An antibody Fv against a bacterial DUF2442 domain-containing protein

The starting design was an antibody Fv whose heavy and light loops rested on the strands and adjoining loops of its target, a bacterial DUF2442 domain-containing protein. All structures and binding outcomes described here were computed, not measured.

Target sequence: MESVIQVLPKDNYKLELWFDTGEHRLFDMSPYLNKGVFIKLKDRALFDQAYVGLGTVCWPGELDVAPETLYDRSTALG

Starting design: VH: QVQLKESGPGLVAPSQSLSITCTVSGLSPTIYIDNWVRQPPGKGLEWLGMIFLDGTELYNSTLKSRLSISKDNSKSQIFLKMNSLQTIDDARYYCVRLHVKLSAFAYWGQGTLVTVSA VL: QAVVTQESALTTSPGETVTLTCRSSTGTAAMLSNANWVQEKPDHLFTGLIGAASNRVPGVPARFSGSLIGDKAALTITGAQTEDEAIYFCALKINNLWVFGGGTKLTVL

Computed backbone of the complex, before any changes:
């Protein structure tokens, strides 16, 4: 399973991700922002607090995304 | 076993630029992130920035406007450039290779002393 | 602005167990999962000890272990030796960028 080692929140609810495979990828969070607890992330101040926890992207308030979703639904940047 | 060695100018005049080269030799992990760190005399460590395998750079937010990190993979070299040096920039400068699988600052150079003299 | 805090100095004796701690003013346990420990010996000799809170770098003696305890990252030396007298820095990721603590001077008498 590919693990996230670095995240950088970007404009338009995108996330730059670096994985433990050496891959650099872009993930679009916007399709998920109308689903359940992820509605909170429409707040840019909260979204911009993305951090890496346990090999995936987390936010304060016990929000996280499955690591397979981040890898499988992202697109390569480099 | 990987070895890192910094080479820098020693003395820099105020307001001038600093250039340091880190040369990497030996057997290294295949997935790594290279970092620059400095230690002012008698003080702790300050992280300056890092460069990923794909060439993307991230920097200390307070120093970002003065810093540039680059690399030449064919020569196994990483470069630090810093502009507009002042005496507060006196430090020993280190390159550090982060072992990605361990998430560890595993491999350190011996550092090179930089003094900004009037 | 977040600060990474360590004890400034600790004293131990050979054979004793000592624990150094590292915390951020804003950190959670999950944000500590990247915690690093680095040893500085004379003259300016830096050695990576621990990454990802608990991963020992190959070649580091087994008496060094890393853990998370509450809101802190911890480095434990089980059976300290005189050669362990050094300065120990931790590093944490804060806002996805590395920040080093001020360092702990460990004296082994």
């Amino acid at each position: 399973m590919e693990s996230v080692i670095q995240v950088l929140p970007k404009d338009n609810y995108k996330l730059e991700l670096w994985f433990d495979t050496g891959e650099h990828r872009l993930f679009d969070m916007s399709p998920y922002l109308n689903k359940g607890v992820f509605i909170k992330l429409k707040d840019r101040a909260l979204f911009d607090q993305a951090y890496v926890g346990l090999g995936t992207v987390c936010w304060p308030g016990e929000l996280d995304v499955a690591p397979e979703t981040l890898y499988d639904r992202s697109t390569a940047l480099g | 076993q990987v070895q890192l060695k910094e080479s820098g100018p020693g003395l820099v005049a105020p307001s001038q630029s600093l250039s340091i080269t880190c040369t990497v030799s030996g057997l290294s992990p295949t997935i790594y992130i290279d970092n620059w760190v400095r230690q002012p005399p008698g003080k702790g460590l300050e992280w300056l920035g890092m460069i990923f395998l794909d060439g993307t750079e991230l920097y200390n937010s307070t120093l970002k406007s003065r810093l540039s990190i680059s690399k030449d993979n064919s020569k196994s070299q990483i470069f630090l450039k810093m502009n507009s040096l002042q005496t507060i920039d006196d430090a020993r400068y280190y390159c550090v290779r982060l072992h990605v699988k361990l998430s560890a600052f595993a491999y350190w150079g011996q550092g090179t002393l930089v003094t900004v003299s009037a | 602005q977040a600060v990474v805090t360590q004890e400034s100095a600790l004293t131990t004796s050979p054979g004793e167990t000592v624990t150094l701690t590292c915390r951020s003013s804003t950190g959670t346990a999950a944000m500590l999962s990247n915690a690093n420990w680095v040893q500085e010996k004379p003259d300016h000799l830096f050695t990576g000890l621990i990454g990802a809170a608990s991963n020992r770098v190959p070649g580091v003696p087994a008496r060094f272990s890393g853990s998370l305890i509450g809101d802190k990252a911890a480095l434990t030396i089980t059976g300290a030796q005189t050669e362990d007298e050094a300065i120990y820095f931790c590093a944490l990721k804060i806002n996805n960028l590395w920040v080093f603590g001020g360092g702990t001077k460990l004296t082994v008498l």

Residues are numbered sequentially along each chain, and the antibody's are marked heavy or light. Heavy F52, D54, T56 and L58 covered a patch formed by target Q6, W18 and H24. Heavy I31 lay against target T21, heavy V100 met target I5 and D20, and heavy K101 formed a salt bridge with that aspartate. Light K93 and N96 hydrogen-bonded along the target strand from I5 to V7, the latter also reaching target A50, while light A30 and M31 leaned on target Y51. Each round was built on and compared with the reference, the best design up to that point.

In round 1, the heavy I33→V variant was predicted to bind more strongly than the starting design, and it became the reference. Both side chains only grazed target I5, but light S33 gained a hydrogen bond to the backbone of target V52. The smaller residue may have let the Fv settle a little differently.

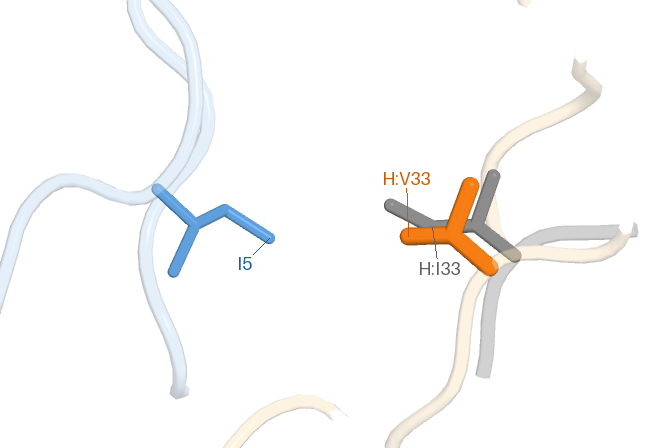
Heavy I33→V beside target I5, with the old side chain in gray, the new one in orange and the target in blue. The close-ups each come from a single predicted structure, whose polar contacts are dashed; a bond that most other predictions lack is treated as absent in the text.

For light K93→Q in round 2, the computed outcome was a wash, and the reference stood. Glutamine kept the hydrogen bond to target Q6 but lost the one to the backbone of target I5, which suggested that the latter was dispensable here.

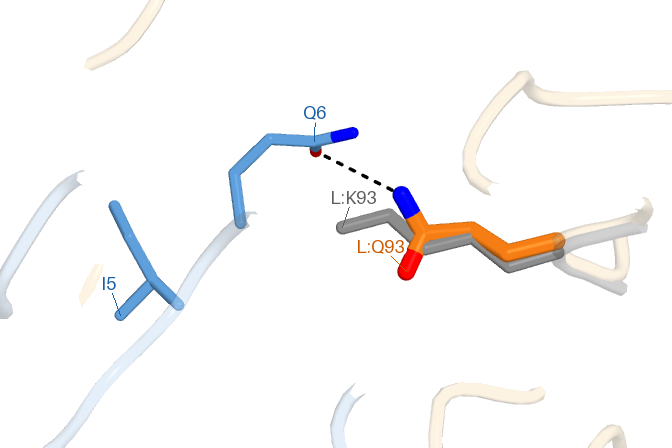
Light K93→Q with target I5 and Q6.

The binder bearing heavy T56→V, in round 3, fell far short of the reference in predicted binding. Valine has a methyl where threonine has a hydroxyl. It stayed against target W18 but lost both the hydrogen bond and the close contact with target H24. That loss probably outweighed a new contact between heavy L58 and target L8.

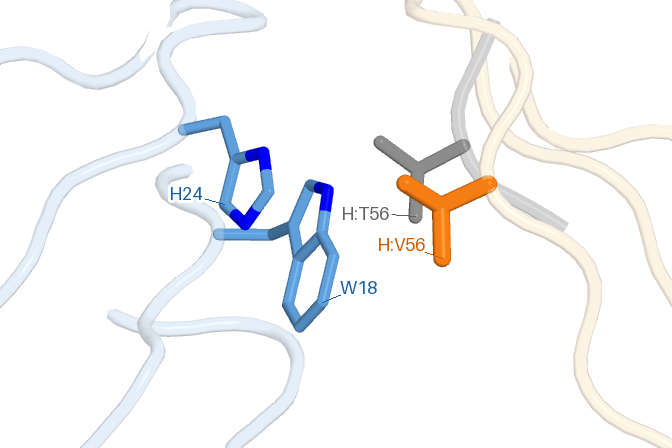
Heavy T56→V with target W18 and H24.

When it came to heavy F52→Y with light S33→I in round 4, modelled binding got far worse. In the reference, the phenylalanine lay against target Q6 and W18, and the serine bonded to the backbone of target V52. The variant could not be placed reliably, so its contacts offered no way to divide the blame.

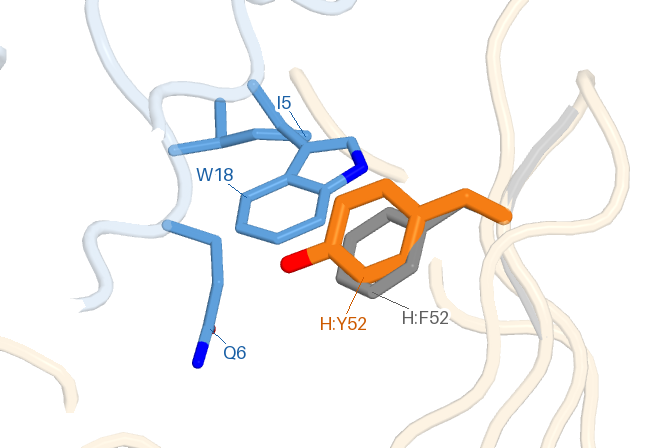
Heavy F52→Y laid onto the earlier design's pose, with target I5, Q6 and W18.

In round 5, heavy D54→N with light A30→W made for a far worse predicted binder. The asparagine still bonded to target H24, and the tryptophan spread from target Y51 onto Q49 and P60, but heavy T56 lost its hydrogen bond to target H24. Removing the aspartate's charge may have disturbed the arrangement around the histidine, although the swaps were not separated.

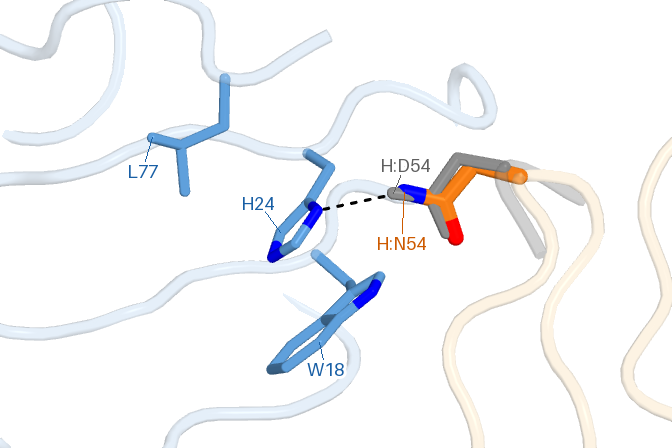
Heavy D54→N with target W18, H24 and L77.

In the heavy D54→Q variant of round 6, computed binding was far weaker than in the reference. No dependable bound structure emerged. Glutamine is neutral and longer than aspartate, so the partnership with target H24 plausibly depended on charge, short reach or both.

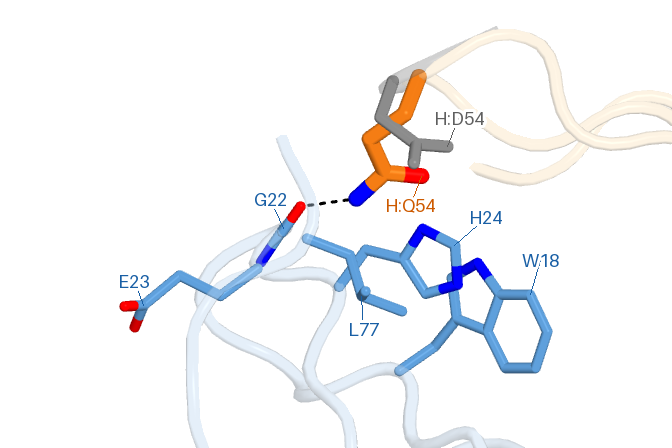
Heavy D54→Q with target W18, G22, E23, H24 and L77.

The predicted outcome of round 7, heavy V100→L with light A53→T, was a large loss. The valine had fitted against target I5 and D20, whereas the alanine had no lasting contact. That made the bulkier leucine the likelier cause, but the variant's position was too uncertain to confirm it.

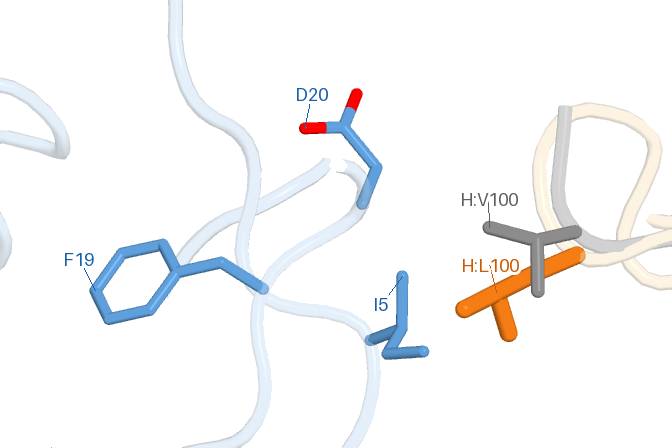
Heavy V100→L laid onto the earlier design's pose, with target I5, F19 and D20.

In round 8, the binder bearing light M31→S and light N95→T was predicted to outperform the reference, and both swaps were carried forward. Light M31 had by then lost its hold on target Y51, and neither position touched the target steadily before or after the change. The contacts did not explain the gain.

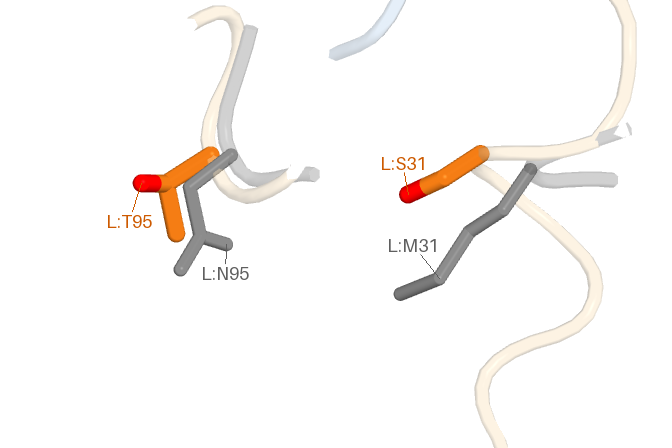
Light M31→S and light N95→T, with no target residue near enough to be drawn.

With heavy I31→K and light K93→Q in round 9, expected binding got far worse. The isoleucine had skimmed target D20, T21 and G22, and the lysine replacing it pressed on T21. The glutamine again kept only the bond to target Q6. Elsewhere, light A30 came away from target Y51, and light N96 lost its bond to the backbone of target A50. Since light K93→Q alone had been neutral earlier, suspicion fell on the new lysine or on the combination.

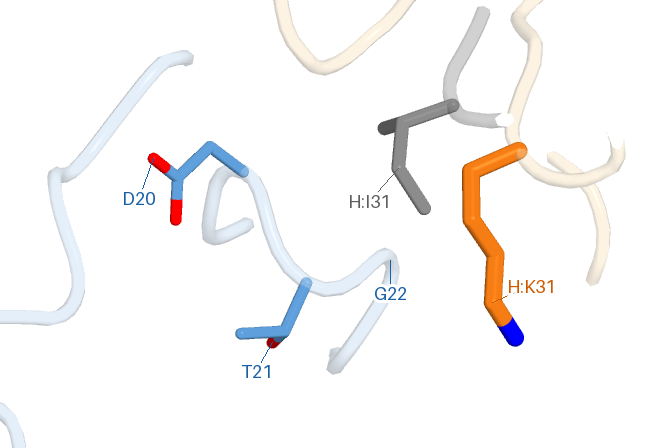
Heavy I31→K with target D20, T21 and G22.

In round 10, light A30→W alone made for an essentially unchanged binder in the predictions, and it was not kept. Like alanine, tryptophan rested on target Y51, and its extra surface brought no evident benefit. This tolerance, though seen on a newer reference, pointed further toward heavy D54→N as the trouble in round 5.

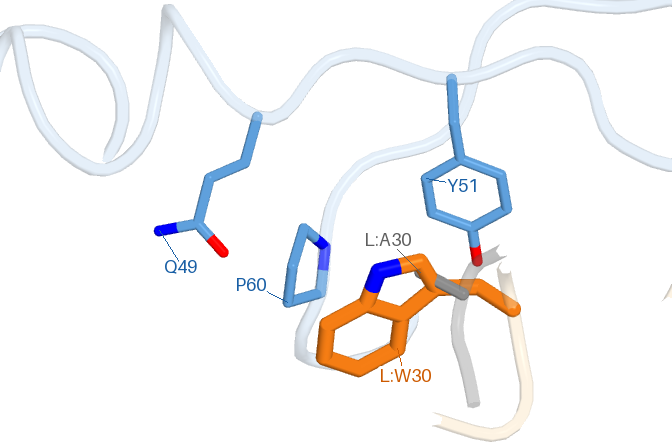
Light A30→W with target Q49, Y51 and P60.

In the round 11 variant, heavy D54→Y with heavy V100→Y, the modelled hold on the target was far weaker than the reference's. Large rings replaced compact side chains that had met target H24 on one side and target I5 and D20 on the other. Crowding at either site was plausible, but there was no trustworthy complex to inspect.

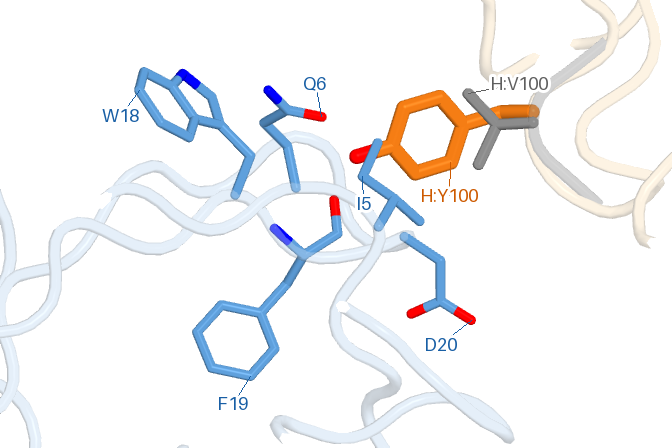
Heavy V100→Y laid onto the earlier design's pose, with target I5, Q6, W18, F19 and D20.

For heavy F52→I in round 12, the computed outcome was a loss. Isoleucine still met target Q6 and W18, but its neighbours' contacts shifted. Heavy L53 came against target I5, D20 and G22, while heavy T56 let go of target H24 and heavy V100 left target D20. The flat ring had apparently helped keep the surrounding residues in register.

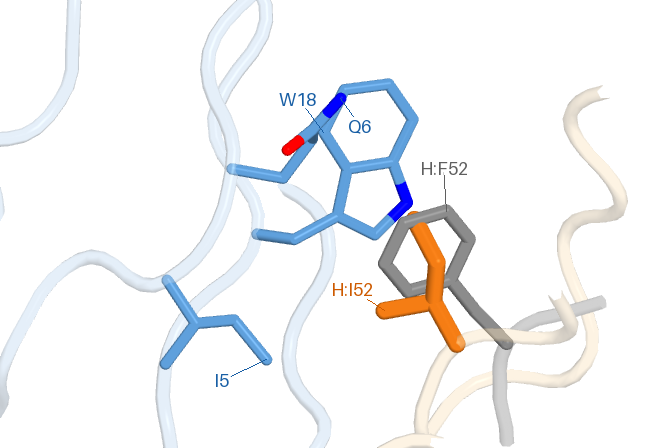
Heavy F52→I with target I5, Q6 and W18.

The binder bearing light S33→T, in round 13, was predicted to perform like the reference, which stayed in place. Threonine retained a hydroxyl and the hydrogen bond to the backbone of target V52, and its added methyl seemed to matter little.

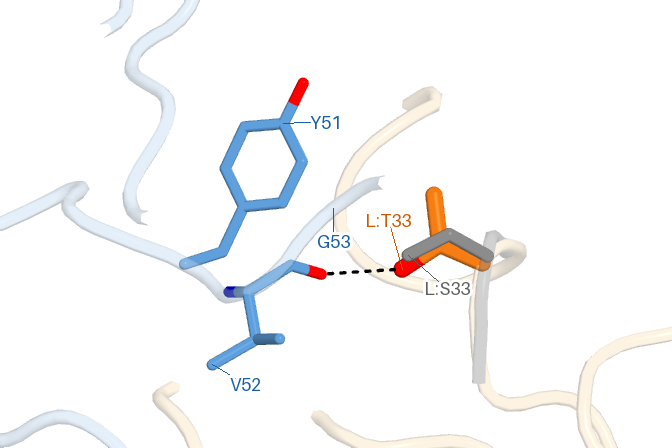
Light S33→T with target Y51, V52 and G53.

When it came to light S33→Y in round 14, modelled binding got worse. Tyrosine lay across target Y51, G53 and L54 but gave up the backbone bond to target V52. Taken with the threonine result, this suggested that a hydroxyl held close to the loop was worth more than a broader contact.

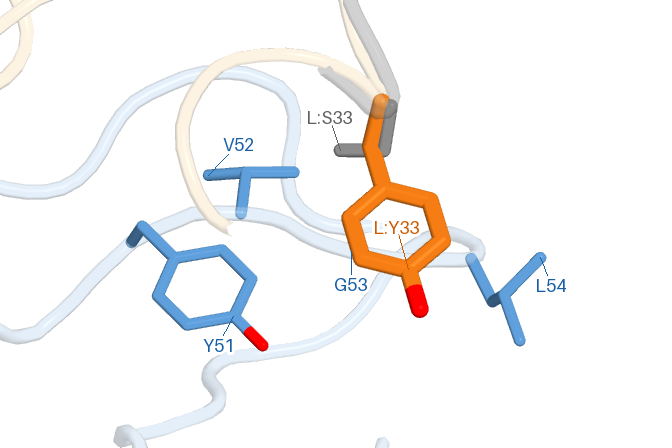
Light S33→Y with target Y51, V52, G53 and L54.

In round 15, heavy K101→Y with light N96→S made for a far worse binder by computation. The lysine had supplied the salt bridge to target D20. The asparagine had bonded to the backbone of target V7 and A50, and through its own backbone to target Q6. Tyrosine lacks the charge and serine the reach, so either could have been responsible, and the variant found no convincing placement.

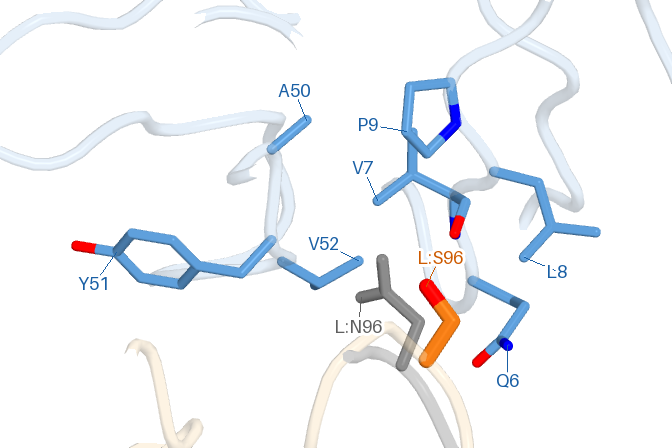
Light N96→S laid onto the earlier design's pose, with target residues including Q6, V7 and A50.

In the heavy L53→H variant of round 16, predicted binding was stronger, and this design became the reference. Leucine had only brushed target G22, whereas histidine sat firmly against it. Glycine leaves the backbone exposed, and a flat ring probably suited that surface better than a branched side chain.

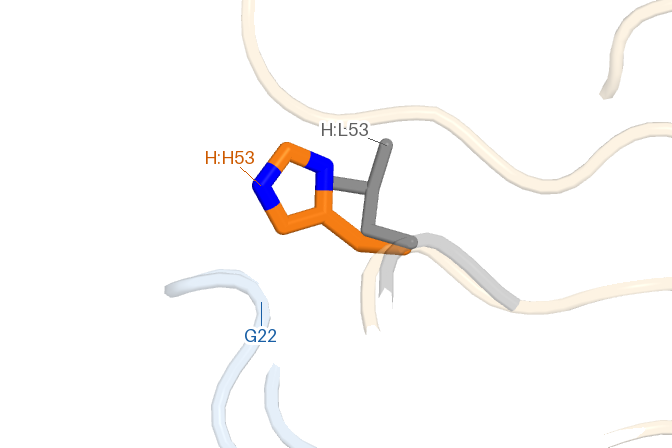
Heavy L53→H with target G22.

For light N34→Q with light K93→T in round 17, the expected outcome against the reference was a loss. Glutamine turned a glancing touch on target V52 into a close contact, but threonine kept neither of the lysine's bonds to target I5 and Q6. Since losing the I5 bond had been tolerated in round 2, the Q6 bond may have been the costlier one, though neither swap was tested alone.

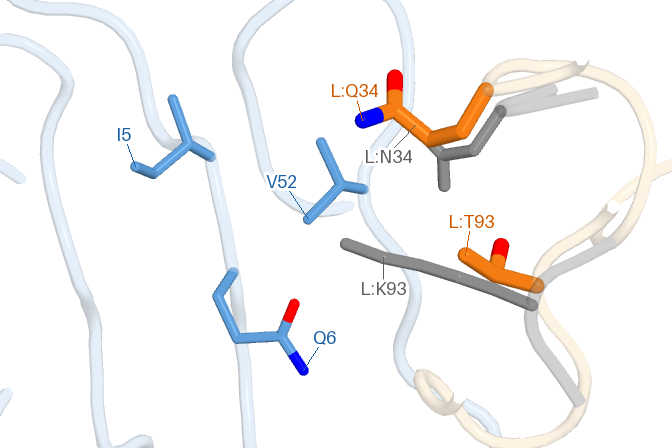
Light K93→T and light N34→Q with target I5, Q6 and V52.

The best design overall came from round 16 and carried heavy I33→V, heavy L53→H, light M31→S and light N95→T. It was predicted to bind far better than the starting design, and its interface was modelled with confidence.

Final design: VH: QVQLKESGPGLVAPSQSLSITCTVSGLSPTIYVDNWVRQPPGKGLEWLGMIFHDGTELYNSTLKSRLSISKDNSKSQIFLKMNSLQTIDDARYYCVRLHVKLSAFAYWGQGTLVTVSA VL: QAVVTQESALTTSPGETVTLTCRSSTGTAASLSNANWVQEKPDHLFTGLIGAASNRVPGVPARFSGSLIGDKAALTITGAQTEDEAIYFCALKITNLWVFGGGTKLTVL

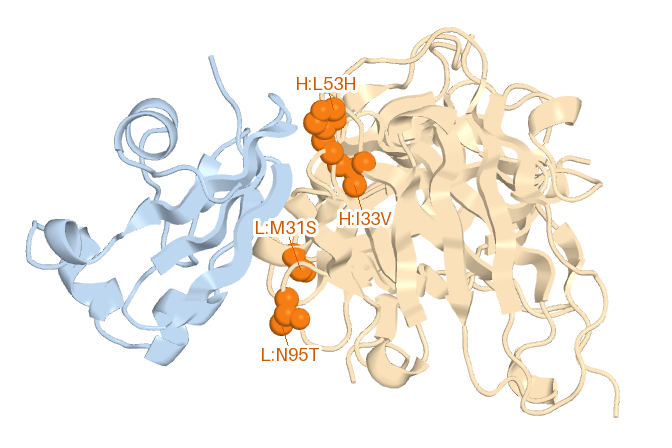
The whole final complex, with the target in pale blue, the binder in pale orange and the side chains that differ from the start as orange spheres.

On the heavy chain, the predictions favored phenylalanine at 52 against target Q6 and W18, histidine at 53 over target G22, and aspartate at 54 with threonine at 56 to hydrogen-bond target H24. Valine was preferred to isoleucine at heavy 33. On the light chain, they favored a small hydroxyl side chain at 33 for the backbone of target V52 and, apparently, a long polar one at 93 to reach target Q6. Paired swaps gave less direct support for keeping heavy I31 by target T21, compact heavy V100 and positive heavy K101 by target D20, and light N96 against the target backbone. Light S31 and T95 were favored together without steady contacts. The changes to avoid were those that disturbed the polar pairing around target H24 or traded a well-placed hydroxyl for bulk, since added contact alone did not reliably improve predicted binding.